The target is a DUF192 domain-containing protein from Actinomycetota, and the sequence may be one domain of it.

Target sequence: MYHWEGYRVRVLNAARGVALADRAGVADTARSRRRGLLGSVSLGEGEGLVLMPCRQVHTFGMRYPIDAVFVDAGWTVVRVVRNLRPQRLSPLVWRARAVLEVPAGTAERTGTAPGDRLLIIPCSPSGGDNGEKVTARGGVPSGDGPRRRRTAGRIIDL

Starting minibinder sequence: DELEEILKYKNSLYDKVEKYAKNEKYKDIAQDFLSDLDFSIEIYKEFYESLYKHKDETMKAQREELKENGFSDEETDELAKLYEEIFYGLQ

The two are predicted to dock like this:
Amino acid sequence: MYHWEGYRVRVLNAARGVALADRAGVADTARSRRRGLLGSVSLGEGEGLVLMPCRQVHTFGMRYPIDAVFVDAGWTVVRVVRNLRPQRLSPLVWRARAVLEVPAGTAERTGTAPGDRLLIIPCSPSGGDNGEKVTARGGVPSGDGPRRRRTAGRIIDL
Amino acid sequence: DELEEILKYKNSLYDKVEKYAKNEKYKDIAQDFLSDLDFSIEIYKEFYESLYKHKDETMKAQREELKENGFSDEETDELAKLYEEIFYGLQ
């Protein structure tokens, strides 16, 4: 059910030595950020979505909870919202520049907390030959993130 | 109708939020709140009832975030009230 046509990344928590997502989609356009995880019925282990730029997320129209991991421009965790249930609005985390959405429980299982540094590793576009391009725009895999400010799920360019 | 009146009210808040942007202490967060106002108008059209259902939980989390960013209790109260006006209006 969760099918992501854009490029994908692996997200590692370097401080904890664990993966937060093995194949997270990257929503880096206004349309993809607006859509987010809408229309999916679940988010499986190893799945996720990176919203960037993003400083606030919402779960209106969703049917399952998520964990939202907010990171700054250096991909350091600045806030973790655990078990964000459907029909909720996260806080505006003004230091955030991206948000990783993962299955509810992921942050607790991995010990992910503010101050942890994340590493973003592109998934190979030619490995499984699923038509995905990891470097479609570039810049995202560098971990420097965009500096634009956005709100949850519905990103407004500044 | 009720939706149209609420949207008119939200559009009137741009001037208020921009006034906060003139205060150097609030400049950055006020710019973020302008973006939030755009977002709130958009989600209000689709999720009005759901948005209000969990207001207290949302406001509590936002106050915690403001305090974590170094705002005093008085500053947090002022900014949280503005945030509340942005998303929930005066009901």

All structures here were computed rather than measured, so every effect on binding is a prediction.

## Variant 1: S35T/E65R

With S35T/E65R, the binder was predicted to hold the target less firmly than the starting design did. The edits added a branch to a small side chain in helix 2 and reversed a charge in helix 3. Neither design could be placed reliably on the target, so no contacts explained the difference. The starting design remained the running best.

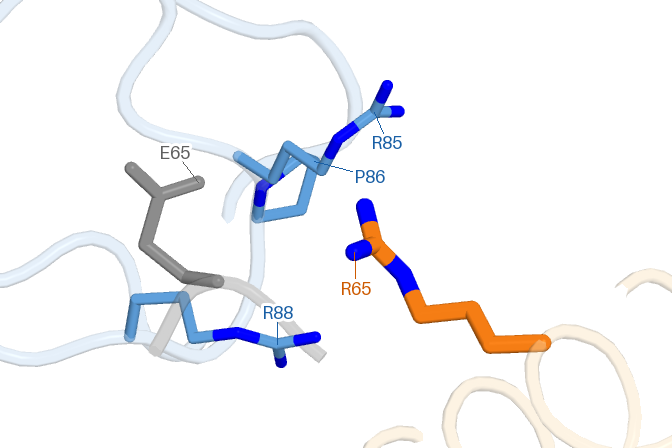
E65R near target Arg85, Pro86 and Arg88, with the old binder laid onto the new pose, the old side chain gray, the new one orange and target residues blue. Dashes in these pictures mark polar contacts in a single prediction; the description keeps to bonds found in a majority of the models.

## Variant 2: D28E/S50P

For D28E/S50P, the predicted verdict was a greatly improved binder. The binder now had a well-defined pose, with Glu28 in helix 2 lying against target Trp94 and Pro50 in helix 3 against target Gln87. Glutamate's extra methylene may have helped it reach the indole ring, while proline may have reshaped its helix. Their separate effects were unknown, and both entered the running best.

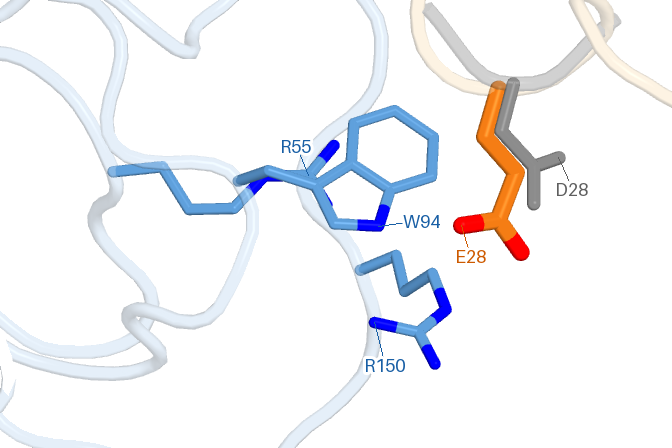
D28E with target Arg55, Trp94 and Arg150, the old binder laid onto the new pose.

## Variant 3: N69S

The N69S variant was predicted to bind the target better. In helix 3, Asn69 had touched target Trp94 and Arg95, whereas serine touched only Trp94. Elsewhere, binder Phe47 met target Gly61, binder Thr58 met target Leu89, and binder Glu68 formed a salt bridge with target Arg79. The smaller side chain probably let the helix settle closer. This variant became the running best.

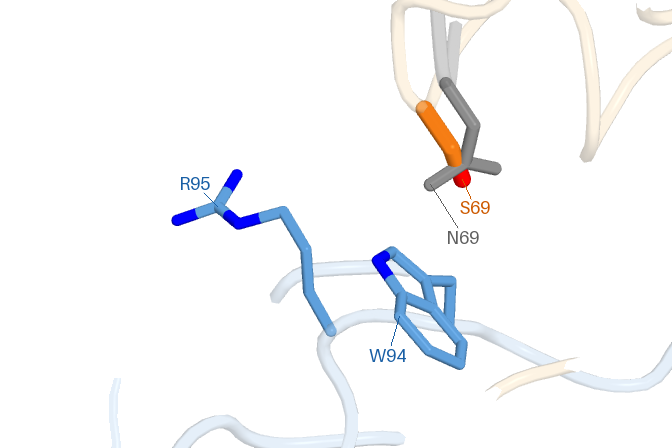
N69S with target Trp94 and Arg95.

## Variant 4: L51V

With L51V, the modelled hold on the target was much weaker. Both leucine and valine at this helix 3 position touched target Phe60, but binder Phe39 traded that ring for target Leu89. Valine is shorter and less comfortable in a helix, so it may have filled the space poorly even while keeping the contact. Leu51 stayed.

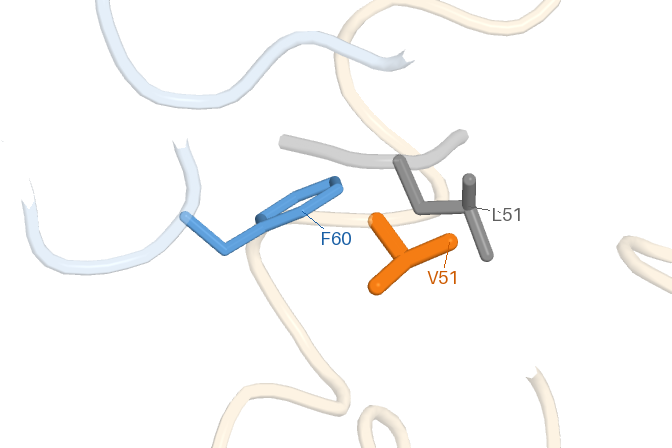
L51V with target Phe60.

## Variant 5: Q62L/Y83R

For Q62L/Y83R, the prediction was a severely impaired binder, with no dependable pose. Gln62 in helix 3 had rested against target Pro91 and Leu92 and hydrogen-bonded to the Leu92 backbone, a bond that leucine's side chain cannot make. Tyr83 in helix 4 had hydrogen-bonded to target Gln56, and arginine replaced its ring with a flexible positive group. Either change could have been responsible, and neither was kept.

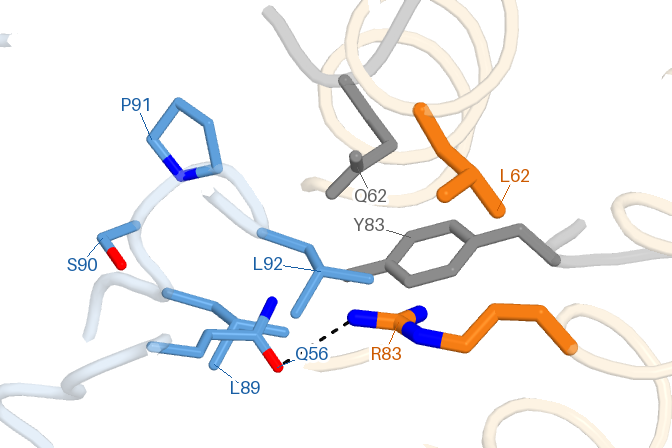
Q62L/Y83R with target Gln56, Leu89, Ser90, Pro91 and Leu92.

## Variant 6: D36E

The D36E variant was predicted to bind much worse. Asp36, in the loop between helices 2 and 3, had lain against target Arg150 and formed a salt bridge with it. Glutamate instead touched target Leu92 and Ile155, the pose shifted, and binder Phe39 left target Phe60. Although the charge was unchanged, the extra length apparently put it in less favorable, hydrophobic surroundings. Asp36 was retained.

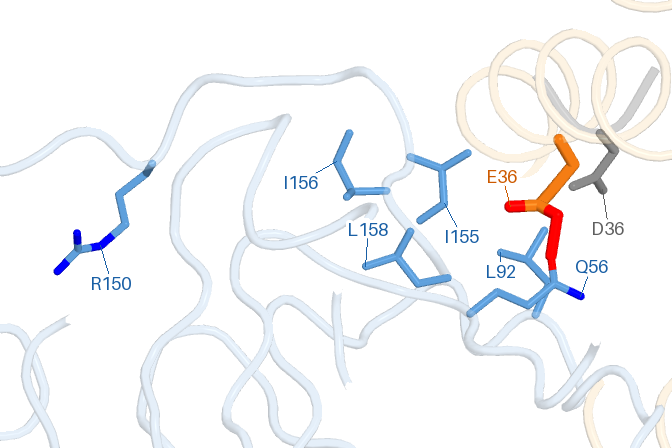
D36E with target Gln56, Leu92, Arg150, Ile155, Ile156 and Leu158.

## Variant 7: E42K

With E42K, the binder was expected to hold the target about as firmly. Glu42 in helix 3 had only grazed target Arg150, while lysine formed a salt bridge with target Asp157. Binder Ala61 also lost touch with target Pro91. The gain and loss may have cancelled, or a charge pair near the target's chain end may have been worth little. The running best was unchanged.

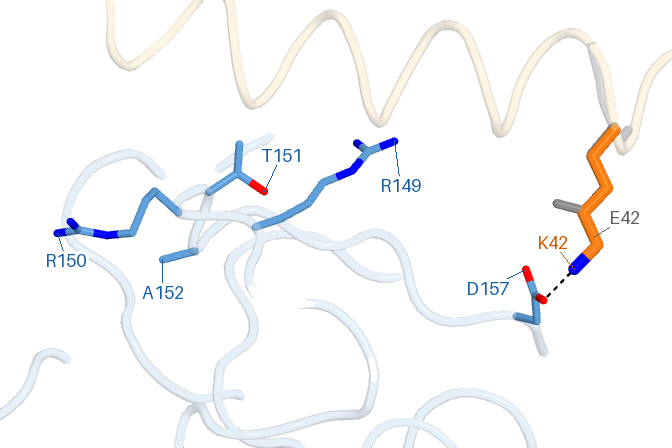
E42K with target Arg149, Arg150, Thr151, Ala152 and Asp157.

## Variant 8: E28I/F39E

For E28I/F39E, the computed verdict was a badly impaired binder. Isoleucine at 28 still touched target Trp94. Phe39 in helix 3 had contacted target His58, Phe60 and Arg150, and glutamate exchanged all three for a salt bridge with target Arg154. The pose moved, and binder Ile43 reached target His58. Losing the aromatic packing was a plausible cause, though E28I may have contributed. Both edits were dropped.

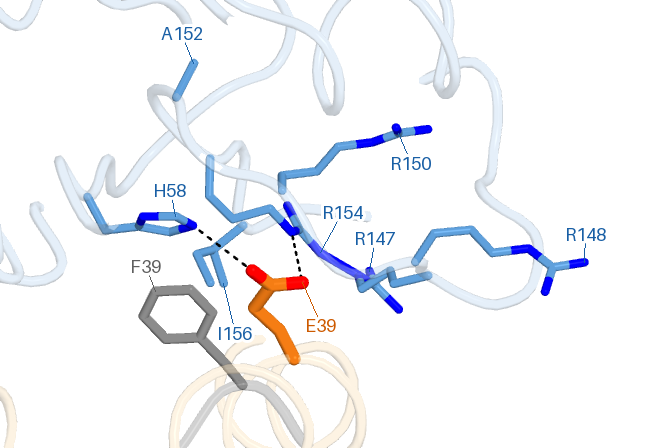
F39E with target His58, Arg147, Arg148, Arg150, Ala152, Arg154 and Ile156.

## Variant 9: I29V/D32A

The I29V/D32A variant was predicted to bind better. In helix 2, valine at 29 preserved isoleucine's contact with target Trp94. Asp32 had formed a salt bridge with target Arg55 and touched target Leu92, whereas alanine sat against Arg55 and Trp94.

The pose shifted, bringing binder Ile43 to target His58 and binder Phe87 to target Gln56, and letting binder Ser69 hydrogen-bond to Trp94. Binder Phe39 lost target Phe60, and binder Phe47 lost target Gly61. The smaller side chains may together have allowed a closer fit around Trp94 that outweighed these losses and the broken salt bridge. Both joined the running best.

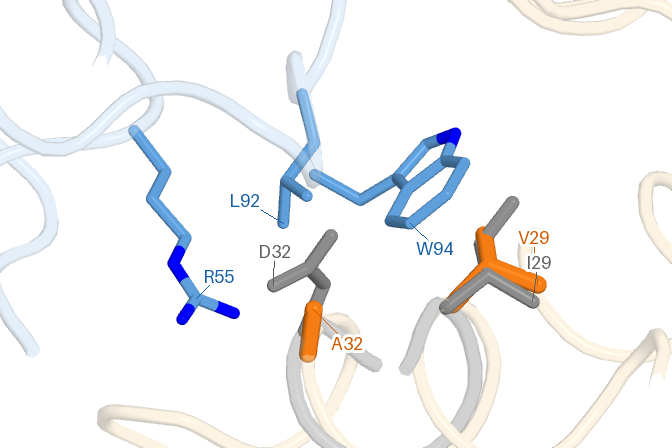
I29V/D32A with target Arg55, Leu92 and Trp94, the old binder laid onto the new pose.

## Variant 10: F33I/I43P

With F33I/I43P, the predicted hold was weaker. Isoleucine at 33 in helix 2 kept phenylalanine's contact with target Leu92. Proline at 43, however, gave up target His58 and Phe60 and only brushed target Arg34. In the altered pose, binder Phe47 reached His58 and binder Tyr83 reached Leu92, but binder Glu28 lost its salt bridge with target Arg97, and binder Phe87 left target Gln56. Proline may have disturbed helix 3, although its effect was not isolated. Neither edit was kept.

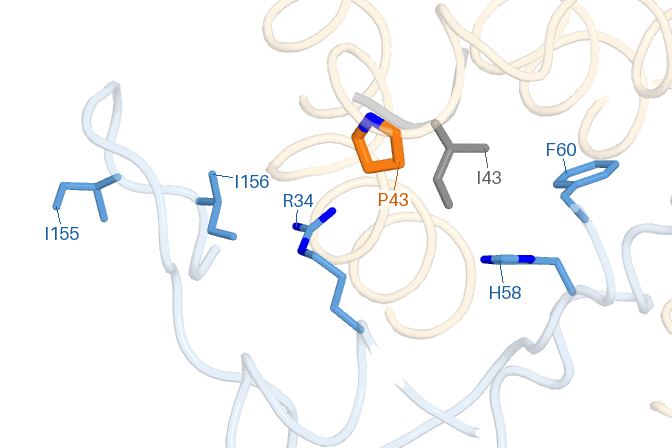
I43P with target Arg34, His58, Phe60, Ile155 and Ile156.

## Variant 11: S35E

For S35E, the predicted verdict was a roughly equivalent binder. Ser35 had made only marginal contact with target Arg55, and glutamate formed a salt bridge with it. As the pose shifted, binder Asp36 met target Leu92, and binder Phe39 met target Gln56 and Leu89. These additions brought no clear benefit, perhaps because pairing two charges also costs them their interactions with water. Ser35 stayed.

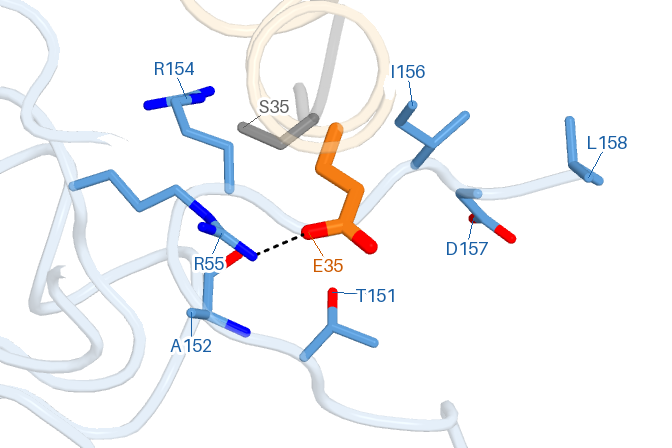
S35E with target Arg55, Thr151, Ala152, Arg154, Ile156, Asp157 and Leu158.

## Variant 12: H54A/T58N

The H54A/T58N variant was predicted to bind about as well. In helix 3, His54 had lain against target Arg88 and hydrogen-bonded to it, while alanine just skimmed target Gln87. Asparagine at 58 kept threonine's contact with target Leu89 and added a hydrogen bond to its backbone. Binder Asp36 and Phe39 gained the same contacts as in variant 11. One hydrogen bond may have compensated for the other, and the running best stood.

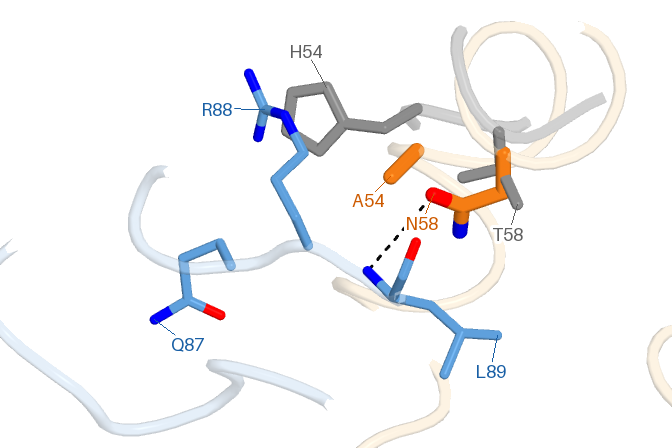
H54A/T58N with target Gln87, Arg88 and Leu89.

## Variant 13: S40A/T58N

With S40A/T58N, the modelled hold was about the same. Neither serine nor alanine at 40 in helix 3 touched the target consistently. This time Asn58 scarcely reached target Leu89, so its backbone hydrogen bond in variant 12 did not look dependable. The same binder Asp36 and Phe39 contacts appeared again, suggesting that they formed easily and added little. Neither edit was carried forward.

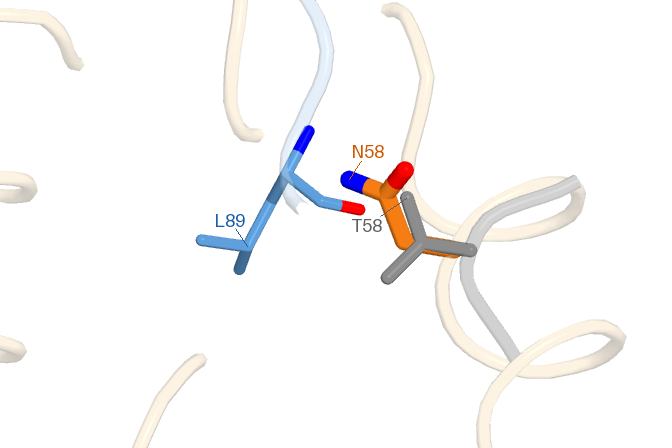
T58N with target Leu89.

## Variant 14: Q62I/E65L

For Q62I/E65L, the prediction was a greatly impaired binder whose position on the target became uncertain. Isoleucine could not supply Gln62's hydrogen bond to the target Leu92 backbone. Glu65, a helical turn away, had touched target Pro91 and Val93 and paired with target Arg79, and leucine removed that charge. This hydrophobic-looking patch seemed to need polar tips on the side chains covering it, though the two losses could not be separated. Both edits were discarded.

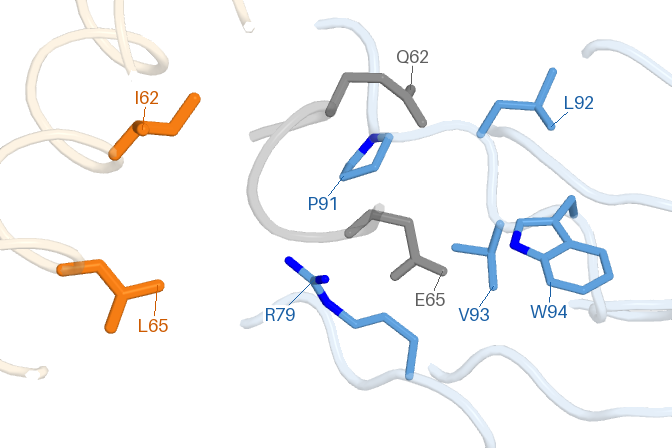
Q62I/E65L with target Arg79, Pro91, Leu92, Val93 and Trp94, the variant laid onto the earlier design's pose.

## Variant 15: Q62N/E68R

The Q62N/E68R variant was predicted to bind worse. The shorter asparagine at 62 kept the contact with target Pro91 and the hydrogen bond to the target Leu92 backbone, but no longer packed against Leu92. Arginine at 68 replaced a salt bridge to target Arg79 with a nearby like charge.

The pose moved: binder Ala32 gained target Leu92, binder Phe39 gained target Gln56 and Leu89, and binder Phe87 lost Gln56. Repulsion, reduced packing or both probably caused the decline. Gln62 and Glu68 stayed.

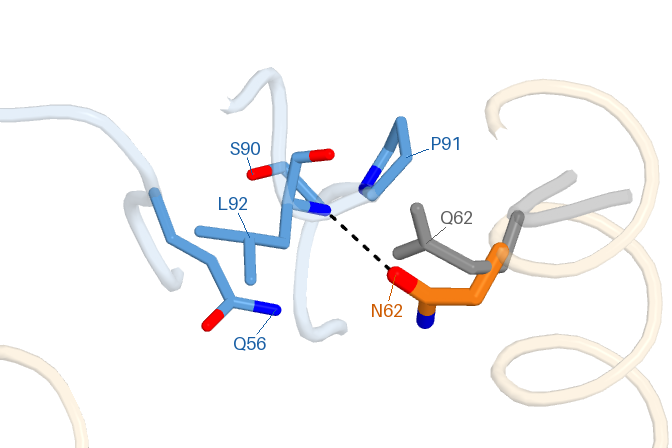
Q62N with target Gln56, Ser90, Pro91 and Leu92.

## Variant 16: V29W/S35P

With V29W/S35P, the binder was predicted to hold the target far less firmly. Tryptophan at 29 touched target Leu92 as well as valine's partner, Trp94, while proline at 35 lost serine's faint contact with target Arg55. Binder Phe39 gained target Leu89, binder Glu42 gained target Arg34, and binder Ala61 lost target Pro91. These contacts hardly explained so large a decline. The bulky ring may have crowded the interface, or proline may have distorted helix 2. Neither edit was kept.

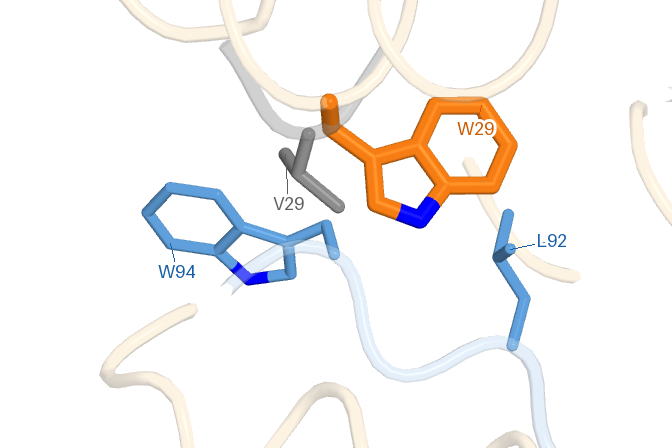
V29W with target Leu92 and Trp94.

## Variant 17: E64Q/Y83K

For E64Q/Y83K, the computed verdict was a severely impaired binder. Glu64 in helix 3 had been just within reach of target Arg79, and glutamine made no consistent contact. Lysine at 83 preserved tyrosine's hydrogen bond to target Gln56.

Binder Ala32 traded target Arg55 and Trp94 for Leu92, and binder Ile43 lost target His58. Binder Asp36 gained a hydrogen bond to Gln56, and binder Phe47 regained target Gly61. As in variant 5, replacing Tyr83 with a positive residue accompanied a large decline, hinting that its ring or neutrality mattered, but both variants carried a second edit. The running best was unchanged.

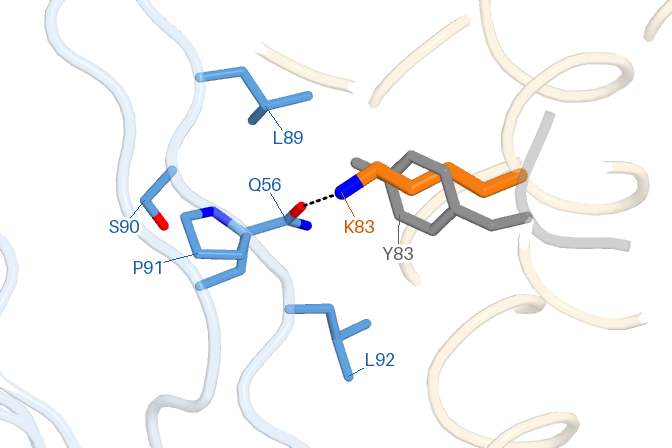
Y83K with target Gln56, Leu89, Ser90, Pro91 and Leu92.

## The final design

The overall best was variant 9, carrying D28E/I29V/D32A/S50P/N69S. It had a confidently modelled interface and was predicted to bind far better than the starting design.

Final sequence: DELEEILKYKNSLYDKVEKYAKNEKYKEVAQAFLSDLDFSIEIYKEFYEPLYKHKDETMKAQREELKESGFSDEETDELAKLYEEIFYGLQ

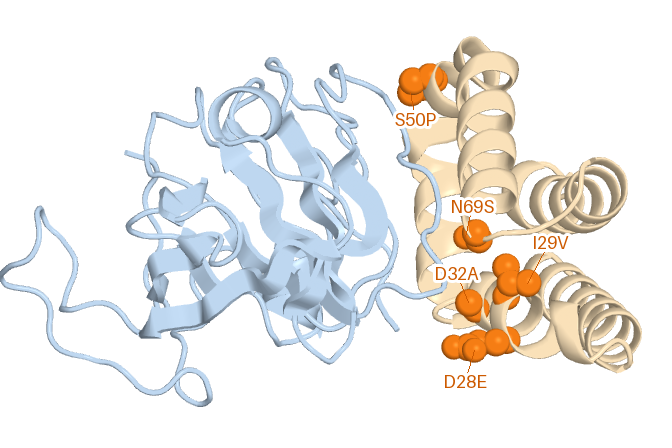
The whole final complex, with the target pale blue, the binder pale orange and side chains that differ from the start as orange spheres.

## What the target wants

The predictions favored a close fit around target Trp94, supplied by binder Glu28, Val29, Ala32, Ser69 and Phe71. Small side chains suited positions 29, 32 and 69, although only N69S was tested alone. A second, largely hydrophobic patch placed binder Ile43, Phe47, Pro50 and Leu51 against target Phe60, with leucine strongly preferred to valine at 51.

Along target Leu89 to Val93, binder Phe33, Thr58 and Ala61 supplied packing, while Gln62 and Glu65 combined packing with polar bonds. The favored designs also set acids opposite target arginines: binder Glu65 and Glu68 at Arg79, Glu57 at Arg88, and Glu28 at Arg97. They kept aromatic rings at binder Tyr83 and Phe87 beside target Gln56, and at binder Phe39 beside target Arg34.

The predictions argued against lengthening binder Asp36. With less certainty, because the edits came in pairs, they also disfavored purely hydrophobic residues at binder positions 62 and 65, positive charges at 65, 68 and 83, an acid at 39, bulk at 29, and proline at 35 or 43. New salt bridges from binder positions 35 and 42 brought no predicted gain.